The target was a diguanylate cyclase from Acinetobacter.

Target sequence: MEKKISTNNIFSILLIDIDFFKRVNDTYGHEQGDLVLKYVAEIMQKNFRKNDVCCRYGGEEFIVLISNVSKNEAYQSAERFRQAIEQQFIENVGHITVSIGIAEWPKSSKDISEVFRIADKYLYEAKNSGRNCIRY

Starting nanobody (VHH), numbered sequentially along the chain: QVQLQESGGGLVQAGGSLRLSCVASGRPISNDFMVWFRQAPGKERKFVAAIIRGLGIYAESVKGRFTISRDNAKNTVHLQMNSLKPEDTAVYYCHSVDLATFDEYWGKGTQVTVSS

The two are predicted to dock like this:
């Protein structure tokens, strides 16, 4: 049995973008865009644990921080969330999707800034590979 | 460019409390990912706690004893350290990551010494 290296000192970062959010605002107006943001936040609260950090840090950009969870474990939570978003019907808008990039500190990098850059690169890859998916 | 200055370290007996502050200058840090690290002599730098907006995460070794918070009006991040143990002895560093650019900054550190 391999001795566990300090799992108490890891966390995973999920960077999340709402797919085609500008189109939602352009098509349905900013009131409907704000409703979409509220639905995403509500689904996020239901799909992540009480101690997970969930916040919006840009117009359509969200961050989830999960302590003591590797990126492979974080992927399971992220996929559940992605599916929950996809399945939600939003009145007047229909269905929306999200794209997600995941990275883990310190395994992805010892530098936290680089972990964010890696997660951002994976988010970019998710968007370029067809959206509505996770890269990690 | 952000400059970070830690304060509030010192010598305290086990079971005691200290409150660290990290004051930022250069620009607002209200949307930065702010982190406290600590480093004992000859050891690797270790994650202690981080905060984004008003929401914090903690290393297991400090959960329940340490609280991270921020005061955006003073451009300051705090670390309230309660129930201190000798193993908490370290230099504590404030670290920021700008979420717009991913540029990073480090403070010079403040020494915390917990005597048994």
């Amino acid at each position: 049995m391999e001795k566990k290296i300090s799992t108490n000192n890891i966390f995973s970062i999920l960077l999340i973008d709402i797919d085609f959010f500008k189109r939602v605002n352009d098509t349905y107006g900013h009131e409907q865009g704000d409703l979409v943001l509220k639905y995403v936040a509500e689904i996020m609260q239901k799909n992540f644990r009480k101690n997970d950090v969930c916040c919006r840090y840009g117009g359509e950009e969200f961050i989830v921080l999960i302590s003591n969870v590797s990126k492979n474990e974080a992927y399971q939570s992220a996929e559940r969330f992605r599916q929950a978003i996809e399945q939600q019907f939003i009145e007047n808008v229909g269905h929306i999707t999200v794209s997600i990039g995941i990275a883990e500190w310190p395994k992805s990098s010892k530098d936290i800034s680089e972990v964010f850059r890696i997660a951002d690169k994976y988010l970019y890859e998710a968007k370029n590979s067809g959206r509505n998916c996770i890269r990690y | 460019q952000v400059q970070l200055q830690e304060s509030g370290g010192g010598l305290v007996q086990a079971g005691g409390s200290l409150r660290l502050s990290c004051v930022a200058s250069g620009r607002p840090i209200s949307n930065d990912f702010m982190v406290w690290f600590r480093q004992a002599p000859g050891k690797e730098r270790k994650f202690v706690a981080a905060i984004i907006r008003g929401l914090g995460i903690y290393a297991e070794s400090v959960k329940g004893r340490f609280t991270i918070s921020r005061d955006n009006a003073k451009n300051t991040v705090h670390l309230q350290m309660n129930s201190l143990k000798p193993e908490d002895t370290a230099v504590y560093y404030c670290h920021s990551v700008d979420l717009a650019t991913f540029d990073e900054y480090w403070g010079k550190g403040t020494q915390v010494t917990v005597s048994s």

All structures and binding outcomes here were predicted by computation, and none was measured.

## Candidate 1: position 102

The first mutation was F to Y at position 102 in CDR3, where the phenylalanine lay against target F116, R117 and D120 and made a backbone hydrogen bond to R117. Predicted affinity was far higher, and this candidate became the baseline. Tyrosine kept the same contacts, while elsewhere binder F47 gained a backbone hydrogen bond to target N9, and binder I57 and H95 met target S67 and I112, respectively. The hydroxyl may suit the charged surroundings, though the local contacts did not explain so large a gain.

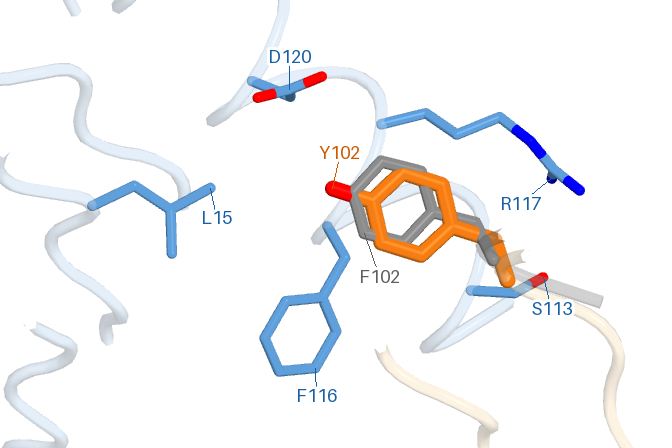
F to Y at position 102, with the old side chain gray, the new one orange, and target residues including F116, R117 and D120 blue. These views use one predicted model apiece and draw its polar contacts as dashes; some don't hold up in repeat predictions, and the text doesn't count them.

## Candidate 2: positions 33 and 55

F to W at position 33 in CDR1 came with L to I at position 55 in CDR2. F33 had nestled among target F11, L65, I112 and F116, and L55 had touched target V53. The pair greatly underperformed in silico and was dropped. No reliable binding arrangement emerged. Tryptophan may have been too bulky for that hydrophobic patch, but the two effects could not be separated.

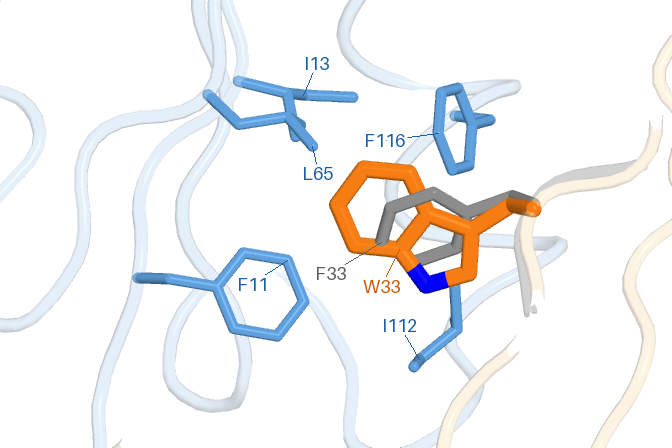
F to W at position 33, overlaid on the baseline pose near target F11, L65, I112 and F116.

## Candidate 3: position 99

L to V at position 99 altered a CDR3 residue that contacted target Y57 and F116, with a backbone hydrogen bond to the former. The modelled interface deteriorated, so leucine stayed. Valine touched both rings but lost the hydrogen bond, and binder Y102 traded its backbone bond to target R117 for a hydrogen bond to D120. The shorter, beta-branched side chain may have shifted the loop.

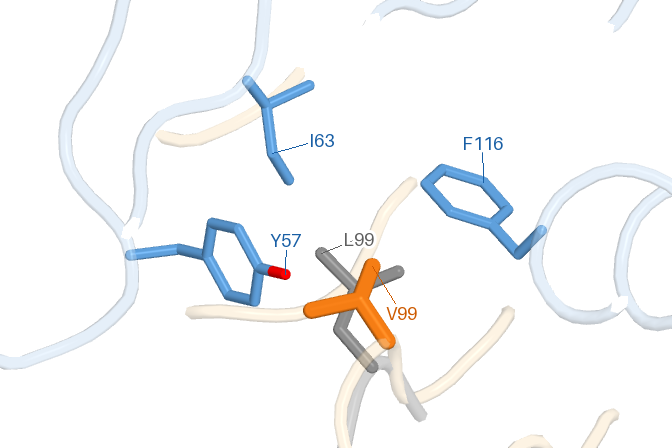
L to V at position 99, beside target Y57, I63 and F116.

## Candidate 4: positions 55 and 100

This candidate combined L to Q at position 55 with A to R at position 100 in CDR3. L55 had rested on target V53, and the A100 backbone had hydrogen-bonded to target Y57. It outperformed the baseline in silico, and both mutations were carried forward. Q55 still touched target V53 and added a hydrogen bond to the C54 backbone, while R100 found no steady partner. An amide satisfying exposed backbone was a plausible benefit, though neither mutation was tested alone.

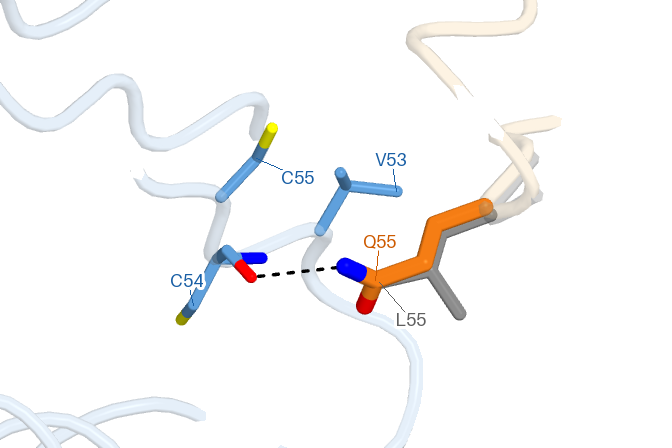
L to Q at position 55, beside target V53, C54 and C55.

## Candidate 5: positions 97 and 102

In CDR3, V to E at position 97 accompanied Y to F at position 102. V97 had contacted target I112 and S113, and Y102 had lain along target F116, R117 and D120. Predicted affinity was far lower, and the baseline stood. E97 touched target S113 and F116, while F102 kept the tyrosine's partners and made a backbone hydrogen bond to R117. Placing a carboxylate against a hydrophobic surface was probably costly, as was undoing the first mutation.

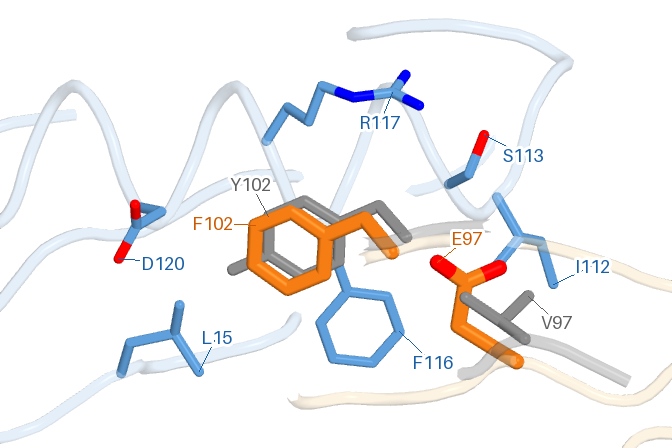
V to E at position 97 and Y to F at position 102, with target I112, S113, F116, R117 and D120.

## Candidate 6: positions 58 and 102

Y to W at position 58 in CDR2 was paired with Y to N at position 102. The Y58 backbone had hydrogen-bonded to target S67, and Y102 had covered target F116, R117 and D120. The candidate underperformed in silico and was set aside. W58 preserved the backbone bond, but N102 left the ring's partners to touch target S113 and hydrogen-bond to its backbone. Lost aromatic packing offered a likely explanation, without excluding a cost from W58.

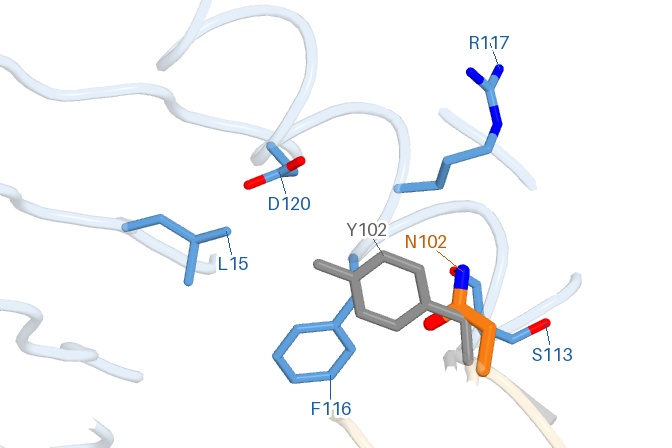
Y to N at position 102, near target S113, F116, R117 and D120.

## Candidate 7: positions 52 and 102

Next came I to R at position 52 in CDR2 and Y to D at position 102. I52 had sat against target C55, I63 and L65, and Y102 against target F116, R117 and D120. The modelled interface deteriorated severely, and neither mutation was kept. The nanobody could not be placed with confidence. Arginine may have brought charge into a nonpolar patch, and aspartate may have been repelled by target D120.

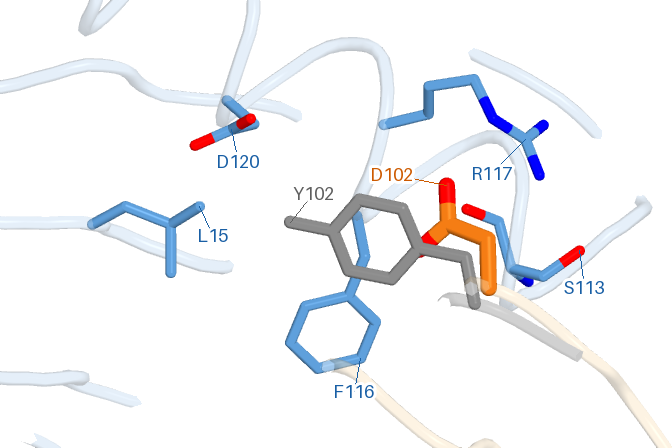
Y to D at position 102, overlaid on the baseline pose near target F116, R117 and D120.

## Candidate 8: positions 33 and 99

F to Y at position 33 was tried with L to P at position 99. In the baseline, F33 touched target F11, L65, I112 and F116, and L99 also leaned on F116. Predicted affinity fell sharply, leaving the baseline in place. With no dependable model of the complex, the cause remained uncertain. A buried hydroxyl or a proline constraining CDR3 could each have been responsible.

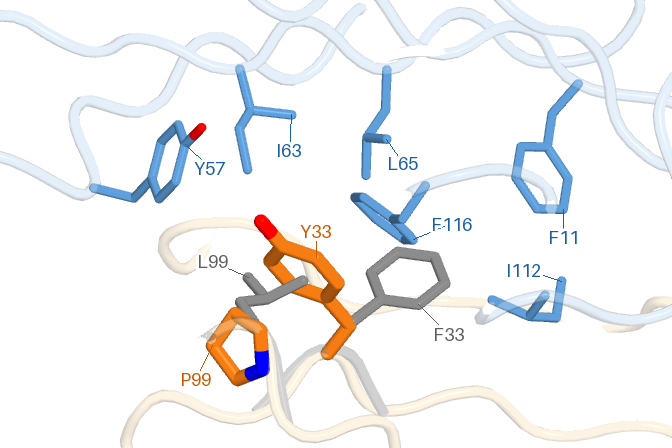
F to Y at position 33 and L to P at position 99, overlaid on the baseline pose with target F11, Y57, L65, I112 and F116.

## Candidate 9: positions 33 and 99

The same residues, with the same hydrophobic partners, received F to L at position 33 and L to V at position 99. Predicted affinity was essentially unchanged, and the baseline was retained. L33 and V99 each contacted only target F116, but binder V35 reached target I112, and binder R100 hydrogen-bonded to the backbone of target Y57. Since V99 alone had been unfavorable earlier, L33 or the R100 acquired in between may have compensated.

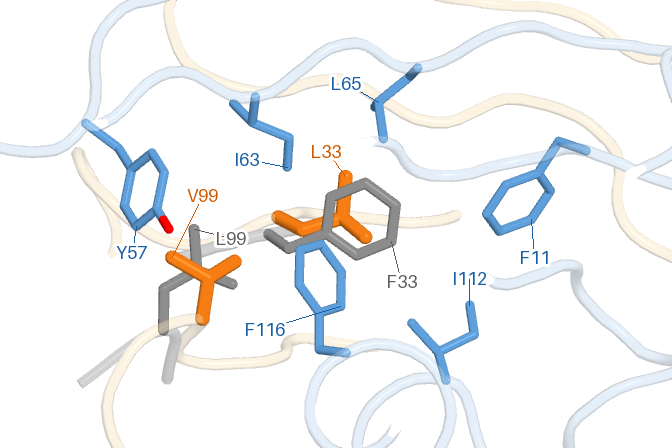
F to L at position 33 and L to V at position 99, with target F11, Y57, L65, I112 and F116.

## Candidate 10: positions 33 and 97

Here F to L at position 33 joined V to L at position 97. F33 had spanned target F11, L65, I112 and F116, while V97 had touched target I112 and S113. The modelled interface improved, making this the new baseline. Both leucines met target F116, L97 also kept target S113, and binder I52 gained target V53. A smaller residue at 33 and a longer one at 97 may have fitted together better around F116, though neither change was isolated.

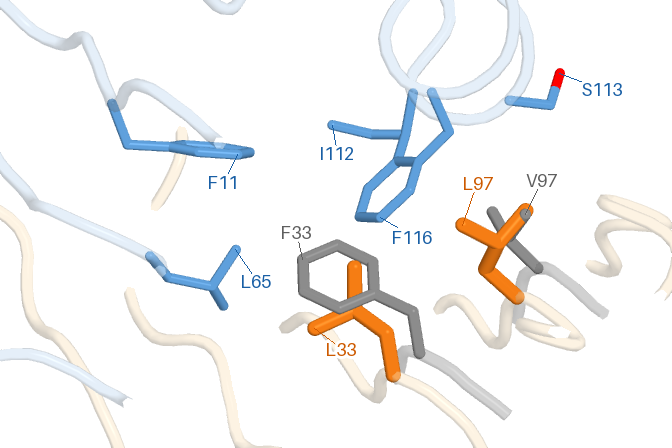
F to L at position 33 and V to L at position 97, with target F11, L65, I112, S113 and F116.

## Candidate 11: positions 99 and 100

The mutations were L to Q at position 99 and R to K at position 100. L99 now lay against target Y57, I63 and F116, whereas R100 only grazed Y57. Predicted affinity was lower, and both were discarded. Q99 retained only target Y57, K100 made no lasting contact, and binder I52 lost target V53 and L65. A polar amide probably matched this hydrophobic surface less well than leucine.

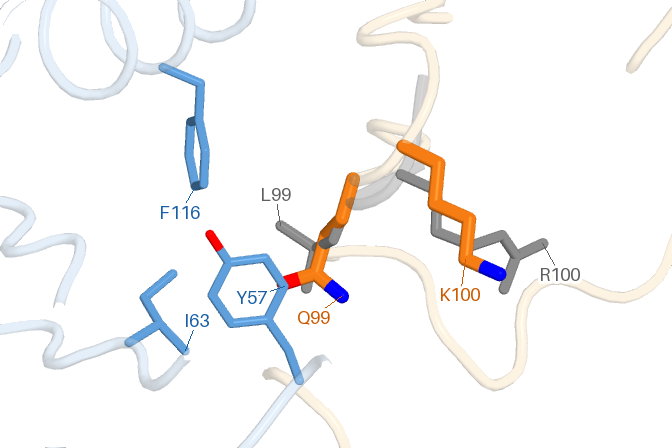
L to Q at position 99 and R to K at position 100, near target Y57, I63 and F116.

## Candidate 12: positions 55 and 57

CDR2 received Q to I at position 55 and I to Y at position 57. Q55 had touched target V53 and bonded to the C54 backbone, and binder I57 had contacted target F11, V53, L65 and S67. This candidate underperformed in silico by a wide margin and was not adopted. I55 kept V53 without the hydrogen bond. The new tyrosine touched target V53, I66 and S67 and bonded to the S67 backbone, but left F11 and L65, and binder I52 also lost L65. The ring may not have fitted the isoleucine's space, compounding the lost bond at 55.

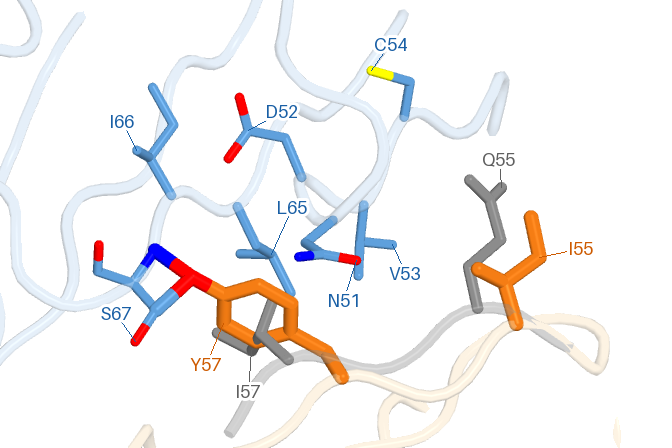
Q to I at position 55 and I to Y at position 57, with target V53, C54, L65, I66 and S67.

## Candidate 13: positions 99 and 100

L to G at position 99 came with R to K at position 100. The leucine had engaged target Y57, I63 and F116, and the arginine had just brushed Y57. The modelled interface deteriorated greatly, so the baseline held. G99 offered only a backbone hydrogen bond to target Y57. Binder K100 and I52 both settled against that tyrosine, and I52 left target V53. Glycine probably cost hydrophobic packing and loosened the loop.

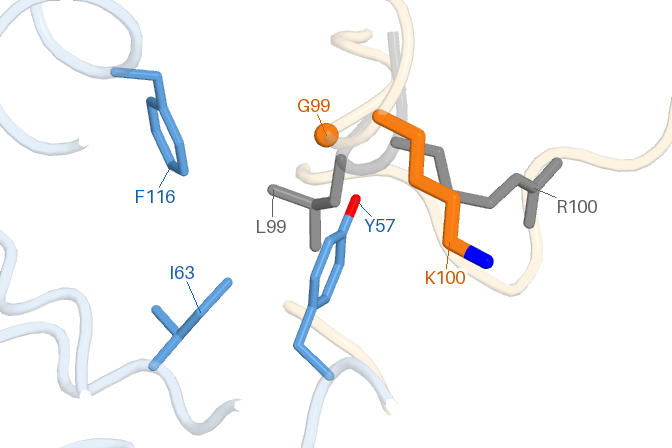
L to G at position 99 and R to K at position 100, near target Y57, I63 and F116.

## Candidate 14: position 99

A single mutation, L to A at position 99, shortened the side chain that contacted target Y57, I63 and F116. Predicted affinity was lower, and leucine remained. Alanine only skimmed target Y57 and I63, and binder I52 lost target V53 and L65. This suggested that leucine's reach mattered in itself, and perhaps also helped seat CDR2.

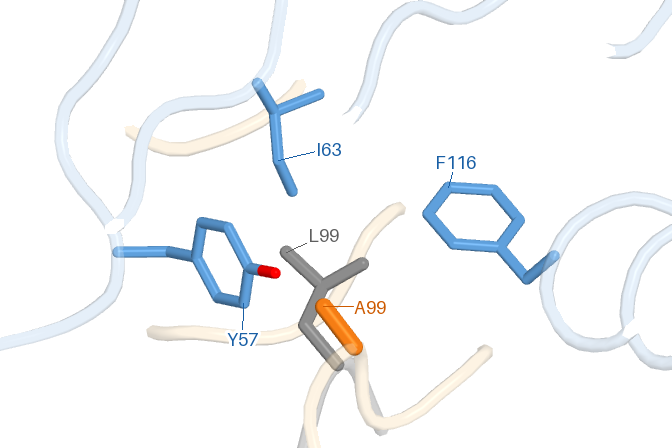
L to A at position 99, beside target Y57, I63 and F116.

## Candidate 15: positions 55 and 58

Q to M at position 55 was combined with Y to W at position 58. Q55 had contacted target V53 and bonded to the C54 backbone, while the Y58 backbone had bonded to target S67 and N68. The pair underperformed in silico and was not kept. M55 lay along target V53, C54 and C55 without a hydrogen bond, W58 kept only the S67 bond, and binder V35 gained target I112. The added packing apparently did not repay the lost polar contacts.

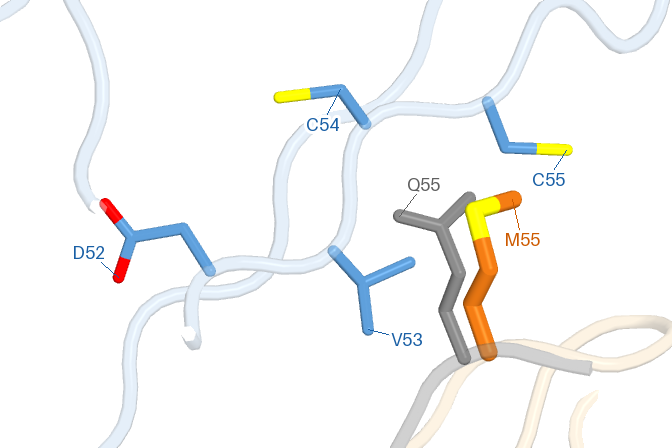
Q to M at position 55, beside target D52, V53, C54 and C55.

## What the predictions favored

Candidate 10 was the best design, with far higher predicted affinity than the start and a confidently modelled interface. It carried the new residues L33, Q55, L97, R100 and Y102.

Final nanobody: QVQLQESGGGLVQAGGSLRLSCVASGRPISNDLMVWFRQAPGKERKFVAAIIRGQGIYAESVKGRFTISRDNAKNTVHLQMNSLKPEDTAVYYCHSLDLRTYDEYWGKGTQVTVSS

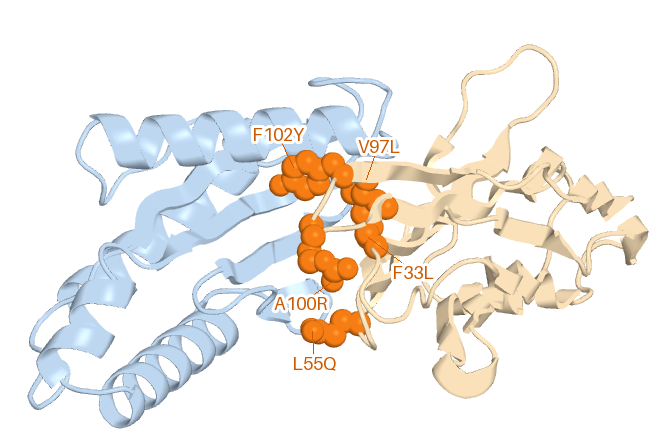
The final complex, with the target pale blue, the binder pale orange, and side chains that differ from the start as orange spheres.

The predictions favored a hydrophobic cluster around target F116, formed by binder L33, L97, L99 and Y102. Single mutations gave the clearest evidence, supporting tyrosine at 102 along target R117 and D120, and leucine at 99 reaching target Y57 and I63.

Paired mutations pointed less directly to leucines at 33 and 97, isoleucines at 52 and 57 over target V53 and L65, and a side chain at 55 able to hydrogen-bond to the target C54 backbone. Binder R100 made little contact. Binder F37 and F47 against target W105, and hydrogen bonds from binder R53, Y58 and E60 to target R56, S67 and N68, also supported the modelled interface, though of these only position 58 was varied.

The predictions argued against charge at 52 or 97, small polar residues at 102, larger rings at 33, tyrosine at 57, tryptophan at 58, and short, polar or proline residues at 99. Most of these cautions came from paired mutations, so the individual costs remained uncertain.